# Designing a minibinder for a DUF3221 domain-containing protein

How does a small helical protein grip a surface covered in long, flexible, charged side chains? That was the problem posed by this site on a DUF3221 domain-containing protein from Pontibacter sp. SGAir0037. Lysines and arginines lay across its strands, loops and a short helix, among polar groups and a few hydrophobic ones, and covering them meant competing with water. All structures and binding effects here were predicted by computation, and none was measured.

Target sequence: MFSACSGENTNNRIPDTQPDIQGPISKLKRTAAKNGKSVATILVETVGGIESNYPKATITVDEKTIIQDQEGTILKPTHLREGLTAEVWFDEPVLESLPVQAHAAAVRITVE

Starting 78-residue binder: PSEAAQLREFLELYRDALPEEDAEALAEAARRHPTQEGVLAFIRRRGYESLAEEAADHWREYRRNPARFRRYFRPRRR

Predicted starting complex, target first:
Amino acid sequence: MFSACSGENTNNRIPDTQPDIQGPISKLKRTAAKNGKSVATILVETVGGIESNYPKATITVDEKTIIQDQEGTILKPTHLREGLTAEVWFDEPVLESLPVQAHAAAVRITVE
Amino acid sequence: PSEAAQLREFLELYRDALPEEDAEALAEAARRHPTQEGVLAFIRRRGYESLAEEAADHWREYRRNPARFRRYFRPRRR
């Protein structure tokens, strides 16, 4: 049951399902990468009129996360910025706080 | 534009997307070294191996398509 080491992000495709949340990145925080890979924590808030399971989520995005733009270009957490529209797919587990806390399996951003 | 001018623009754009500690490390390296290899070697010696790897990848991204890079590494106005 606790075989947590297999199957993580084994392809580079964004899921075809509805994202768990989508909306603008309203806040972004980065961890210094001296001896580790880049990690971003983003706050995403659902825009009114968009179907979403969560109104607001604090999401960890790291090197395990599949990140793409709308053209399918593979990106890194360093490409994330406040103000971009993000679609985020969570993996397990999700902490049901206010806002929820989740790790991103995948993110798609729109850059205008 | 010259490679030196491109490096300068790249570092200005990229540093704005980094935590303050990482941005300061990169700024110090840029003051001491005029080339991308010198900058990366300097921060590696200071323990910033992951930063150096990501900076090298993003430098290649910038070189391939600077206009596209500017779209991602330029803050969006609200």

Each variant carried mutations in the binder and was compared with the running best, initially the starting design.

Variant 1. What Pro19Asp/Arg46Tyr/Arg71Phe did, basically, was reduce predicted binding. The binder's loop residue Pro19 had rested against target Arg30 and Ala32, while its Arg46 had no consistent contact and its Arg71 only grazed target Val111. The variant could not be placed reliably on the target, and no single mutation could be blamed.

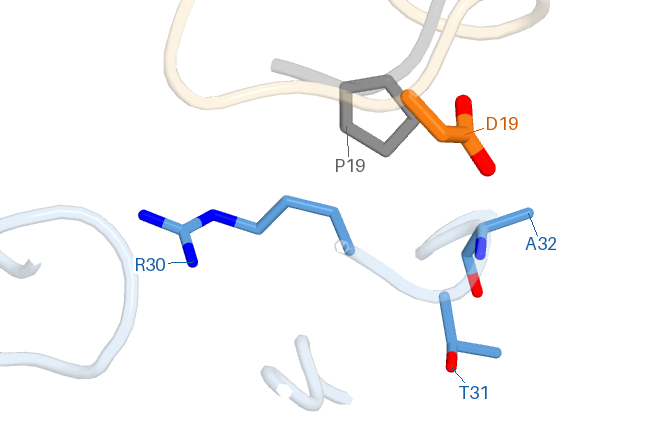
Pro19Asp near target Arg30, Thr31 and Ala32, with the old side chain in gray, the new one in orange and target residues in blue. These views use one predicted model apiece and draw its polar contacts as dashes; the text follows the consensus of the predictions, so the two can differ.

Variant 2. Judged against the running best, Glu54Asp conferred diminished binding in the model. Glu54, in the binder's fourth helix, had hydrogen-bonded to target Ser38. Aspartate has the same charge and one carbon less, so it may have fallen short, but the complex was too uncertain to tell.

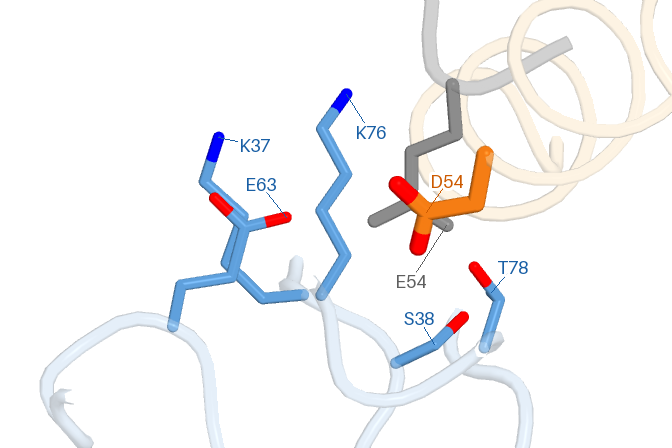
Glu54Asp near target Lys37, Ser38 and Lys76.

Variant 3. Arg71Tyr weakened predicted binding. The arginine, in the binder's fifth helix, had only brushed target Val111. Swapping its flexible, charged chain for a ring left no trustworthy binding arrangement, which so marginal a contact did not explain.

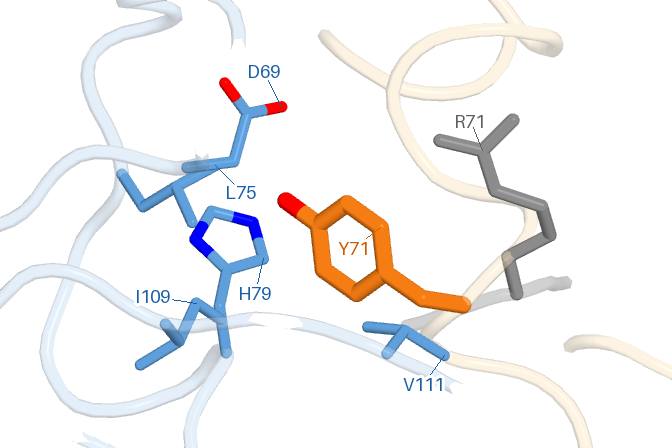
Arg71Tyr near target Asp69, Leu75 and Val111.

Variant 4. The takeaway for His58Thr was that modelled binding deteriorated. From the binder's fourth helix, His58 had leaned on target Lys76 and hydrogen-bonded to target Thr78. A short, branched threonine probably could not do both jobs, though no dependable structure emerged to check.

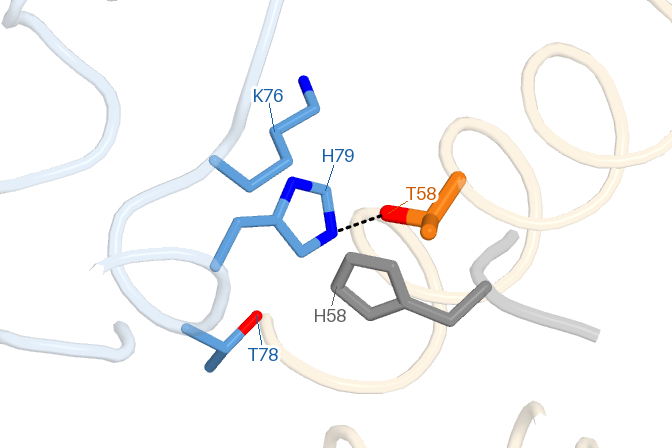
His58Thr near target Lys76, Thr78 and His79.

Variant 5. Ser50Glu, compared with the running best, was predicted to reduce affinity. Ser50, early in the binder's fourth helix, had nestled against target Gly36 and hydrogen-bonded to its backbone. The variant's placement was unresolved, but a long, charged side chain plausibly crowded this close approach.

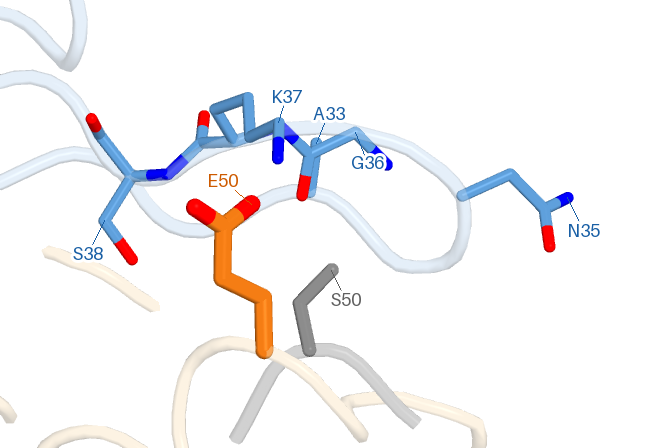
Ser50Glu near target Asn35, Gly36 and Lys37.

Variant 6. According to the structural model, Ser50Gly increased binding. The serine's contacts with target Gly36 gave way to backbone-to-backbone hydrogen bonds from binder Gly50 and Glu49 to target Lys34. Binder Arg71 also gained a hydrogen bond to the backbone of target Val111. Removing the side chain apparently let the main chains meet, which fitted the trouble with glutamate. This became the running best.

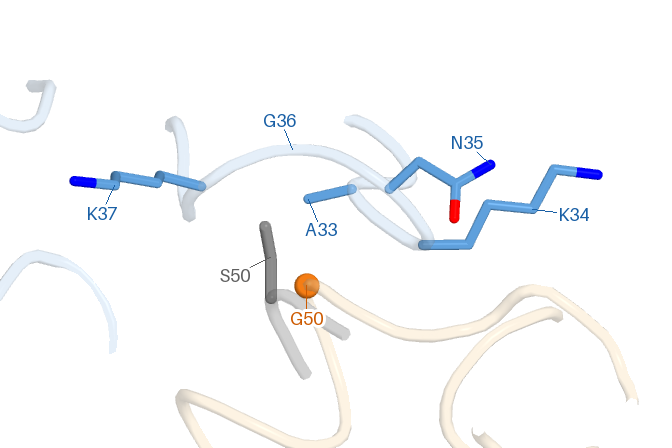
Ser50Gly near target Lys34, Asn35 and Gly36.

Variant 7. What Asp57Glu/Tyr72Glu/Phe73Val did was cut predicted binding sharply, leaving no credible complex. Binder Asp57 had formed a salt bridge with target Lys76. In the binder's fifth helix, Tyr72 had hydrogen-bonded to target Asp69 and Arg81 and covered Leu75, His79 and Val111, while Phe73 lay on target Thr78 and His79. Losing the rings and putting an acid near target Asp69 were both likely costs, but the mutations' effects could not be separated.

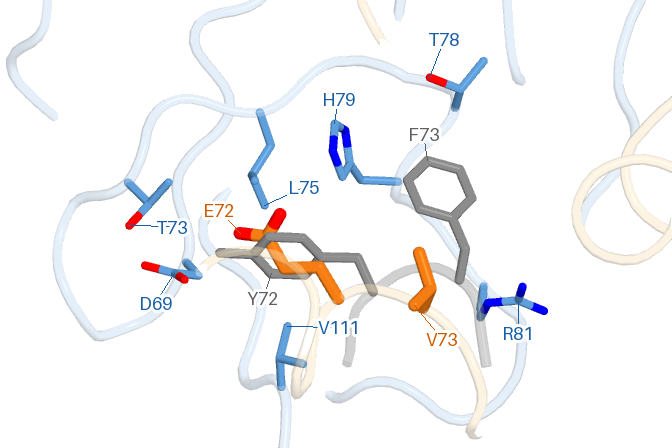
Tyr72Glu and Phe73Val, laid onto the earlier design's pose, near target Asp69, Leu75, Thr78 and His79.

Variant 8. Against the running best, Tyr48Trp conferred improved binding in the prediction. Both residues at this binder loop position rested on target Lys34, and binder Pro19 lost touch with target Thr31. The broader indole may have covered the lysine's hydrocarbon chain better, although no new partner appeared. Trp48 was carried forward.

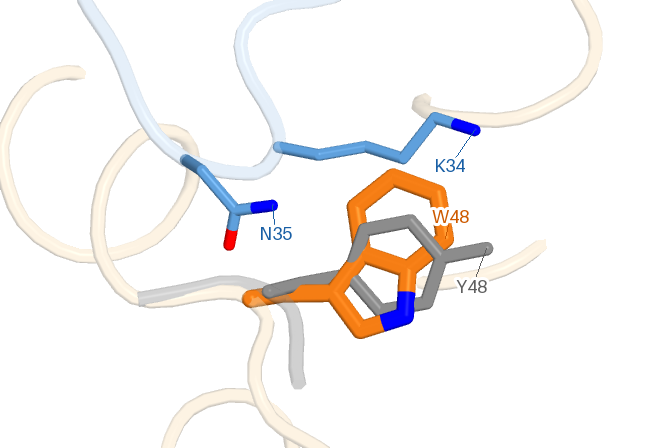
Tyr48Trp near target Lys34 and Asn35.

Variant 9. Asp22Val strengthened computed binding. Asp22, in the binder's second helix, had touched target Ala32 and hydrogen-bonded to the backbone of target Ala33, whereas valine made no lasting contact. Binder Leu51 took over from Pro19 on target Ala32, Pro19 regained target Thr31, and Trp48 left target Lys34. The backbone hydrogen bond to target Arg30 passed from binder Ala17 to Asp16. The benefit therefore seemed indirect, perhaps a better seating of the neighbors, and Val22 was kept.

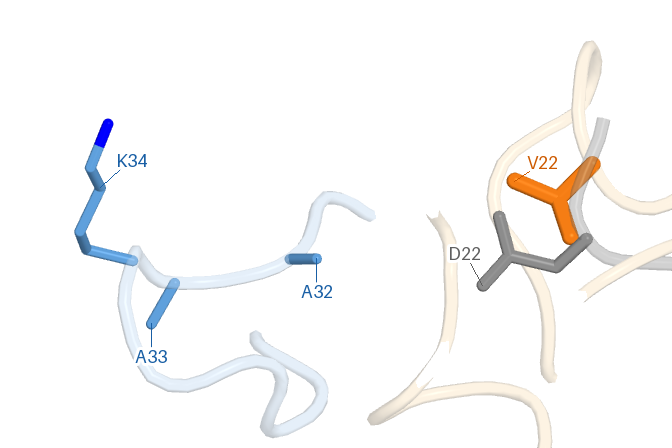
Asp22Val near target Ala32, Ala33 and Lys34.

Variant 10. For Glu54Asp, now in a changed background, the takeaway was that predicted binding deteriorated. The hydrogen bond to target Ser38 was traded for salt bridges with target Lys37 and Lys76, and binder Arg74 gained a hydrogen bond to the backbone of target Glu112. These attractive-looking contacts did not account for the decline, and the mutation was set aside.

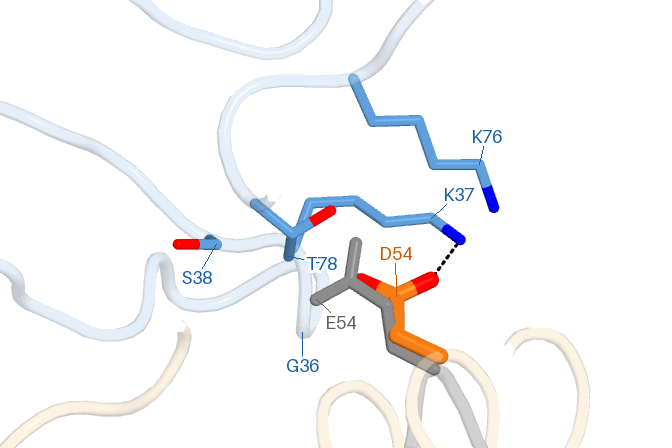
Glu54Asp near target Lys37, Ser38 and Lys76.

Variant 11. Ala17Thr, compared with the running best, was predicted to reduce affinity greatly. Ala17, in the binder's first helix, had sat against target Thr78. Threonine kept that contact, reached target Arg30 and hydrogen-bonded to target Arg81, while binder Glu61 gained a hydrogen bond to target His79. However, binder Asp16 lost its backbone bond to target Arg30, and Pro19 came away from target Arg30 and Thr31. The extra bulk probably pried this stretch off the target strand.

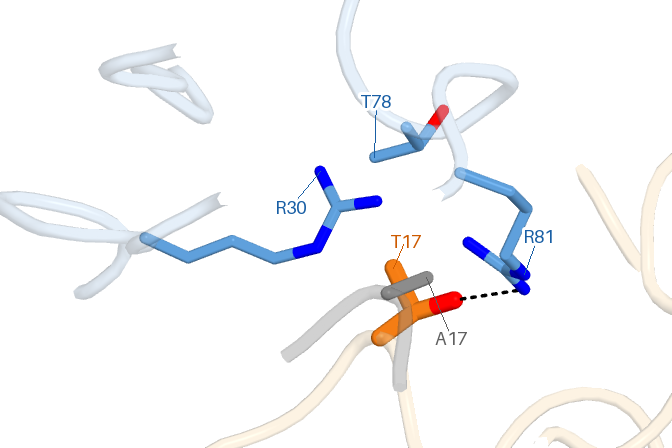
Ala17Thr near target Arg30, Thr78 and Arg81.

Variant 12. According to the structural model, Tyr14Phe decreased binding. This residue in the binder's first helix went from skimming target Thr78 to resting on it. That did not explain the loss, though the missing hydroxyl may have served the binder's own fold.

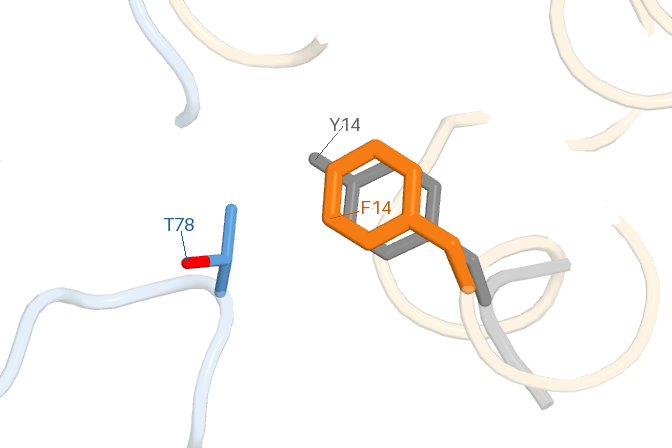
Tyr14Phe near target Thr78.

Variant 13. What Leu51Phe did was leave predicted binding about as it was. Either side chain reached from the binder's fourth helix to target Ala32, though binder Pro19 slipped off target Thr31 in the variant. A lone methyl group presumably offered little more for a ring to bury, and Leu51 stayed.

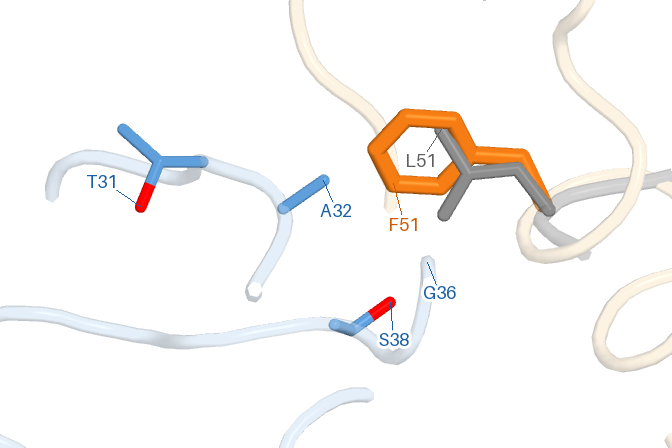
Leu51Phe near target Thr31, Ala32 and Gly36.

Variant 14. Judged against the running best, Asp16Asn/Glu54Asp/Arg74Asp conferred improved binding in the model, and the binder shifted on the target. Its Asp54 gave up target Ser38 to lie against target Lys37 and Lys76, forming salt bridges with both. Binder Asn16 only grazed target Arg30, but Ala17's backbone now hydrogen-bonded to target Arg30 and Ser38, and Pro19 returned to target Ala32. Binder loop position 74 lost its faint contact with target Arg81 and Glu112. Also lost were binder Leu51's and His58's packing on target Ala32 and Thr78, respectively, and Arg71's bond to target Val111. Glu54Asp alone had fared worse twice, so any value it had apparently depended on its companions or the new orientation. All three mutations were carried forward.

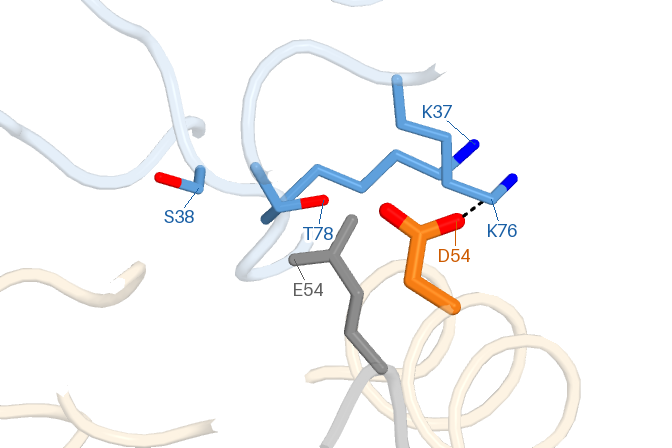
Glu54Asp near target Lys37, Ser38, Lys76 and Thr78.

Variant 15. Asp54Tyr weakened predicted binding severely. The ring lay against target Lys37, Ser38 and Lys76 but could not replace the salt bridges. Binder Tyr14 gained contact with target Thr78, while Ala17 lost its bond to target Ser38 and Trp48 left target Asn35 and Gly36. In this orientation, the lysines seemed to need a compact, negatively charged partner.

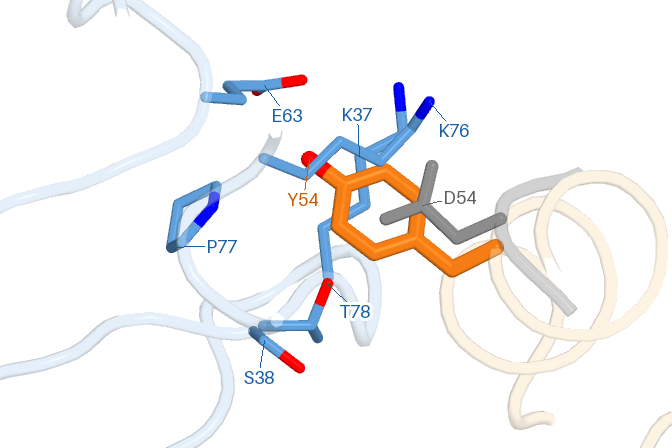
Asp54Tyr near target Lys37, Ser38 and Lys76.

Variant 16. The takeaway for Trp48His was that computed binding deteriorated. The tryptophan had covered target Asn35 and Gly36, whereas histidine hardly reached Asn35. Binder Leu51 lost its backbone bond to that asparagine, Ala17 its bond to target Ser38, and Pro19 its contact with target Ala32. Together with the earlier tyrosine comparison, this suggested that a large ring steadied the binder against this target loop.

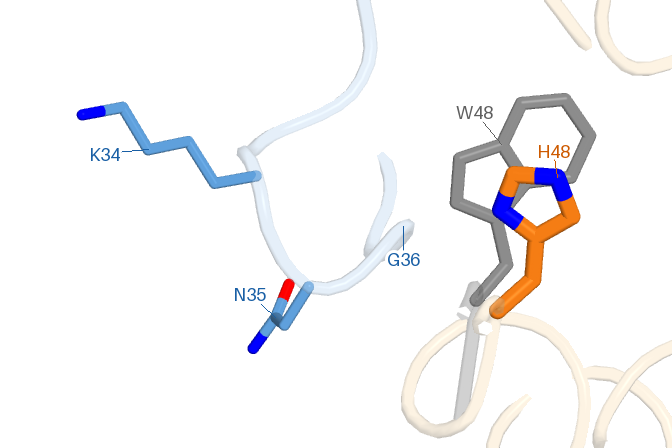
Trp48His near target Lys34, Asn35 and Gly36.

Variant 17. Arg71Lys, compared with the running best, was predicted to roughly preserve affinity. Both residues hydrogen-bonded to target Arg81 through the binder's backbone, which likely made one flexible, positive side chain as good as another. Arg71 was retained.

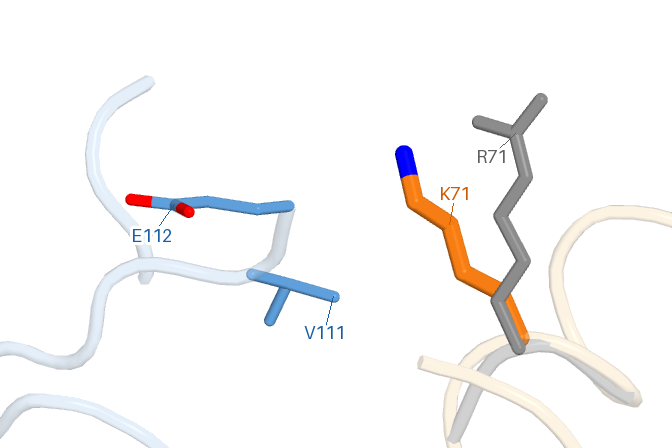
Arg71Lys near target Val111 and Glu112.

Variant 18. According to the structural model, Phe73Ile decreased binding substantially. The phenylalanine had lain across target Thr78 and His79, while isoleucine merely brushed target Arg81. Binder His58 gained contact with target His79, but Ala17 lost its bond to target Ser38. Hydrophobicity alone seemed insufficient without the ring's reach and flat face.

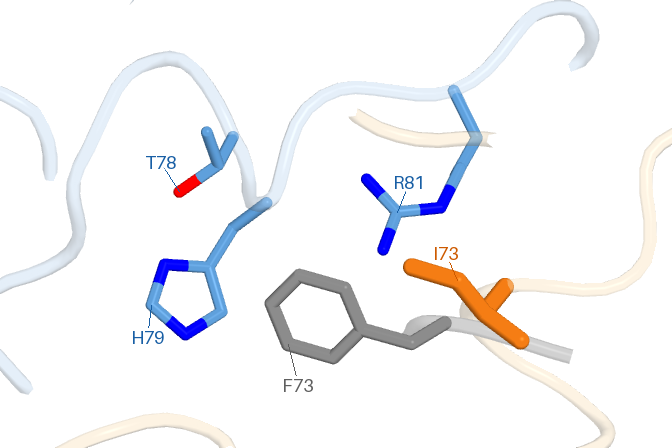
Phe73Ile near target Thr78, His79 and Arg81.

Variant 19. What Pro19Phe did, basically, was leave modelled binding about the same. Both residues rested on target Arg30, Thr31 and Ala32, suggesting that proline already supplied the nonpolar surface this strand could use. Pro19 stayed.

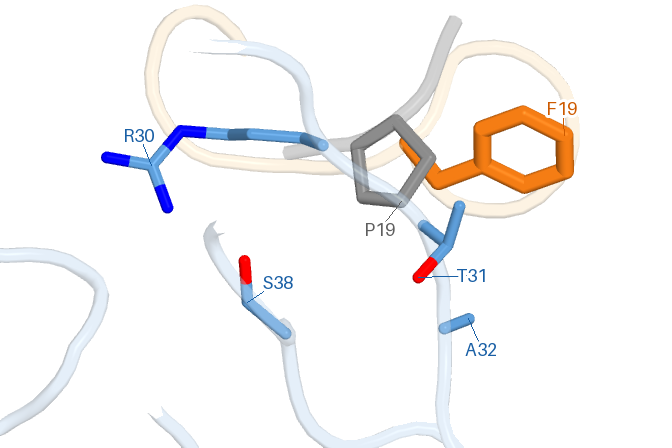
Pro19Phe near target Arg30, Thr31 and Ala32.

The overall best was variant 14, which differed from the start by Asp16Asn/Asp22Val/Tyr48Trp/Ser50Gly/Glu54Asp/Arg74Asp. It was predicted to bind far better, with a confidently modelled interface.

Final sequence: PSEAAQLREFLELYRNALPEEVAEALAEAARRHPTQEGVLAFIRRRGWEGLAEDAADHWREYRRNPARFRRYFDPRRR

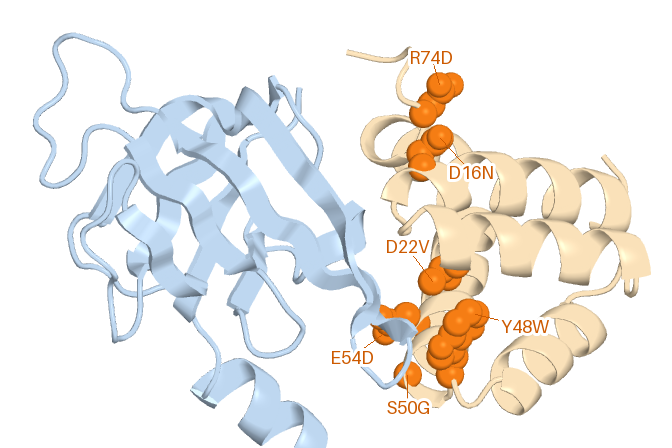
The final complex, with the target in pale blue, the binder in pale orange and side chains that differ from the start as orange spheres.

So what did this target want? The predictions favored close backbone contact, supported by rings and well-placed acids. At the target loop around Asn35, that meant tryptophan at binder position 48 and glycine at 50, with the backbones of binder Gly50 and Leu51 bonding to the asparagine. Along target Arg30 to Ala32, it meant a small alanine at binder position 17 and a nonpolar residue at 19.

In the final orientation, the predictions favored a short acid at binder position 54, between target Lys37 and Lys76, with binder Asp57 and His58 also engaging Lys76. Binder Phe73 covered target Thr78 and His79, and Tyr72 spanned target Leu75, His79 and Val111 while hydrogen-bonding to Asp69. Binder Glu61 paired with target His79 and Arg68 with target Asp69. Of these, Asp57, Glu61, Arg68 and Tyr72 were never tested individually.

The predictions argued against added bulk at binder positions 17 and 50, tyrosine at 54 or 71, smaller replacements at 48, 58 and 73, and removing the hydroxyl of Tyr14. They also warned against judging a mutation by its own new contacts, since its effect could depend on how the rest of the binder sat.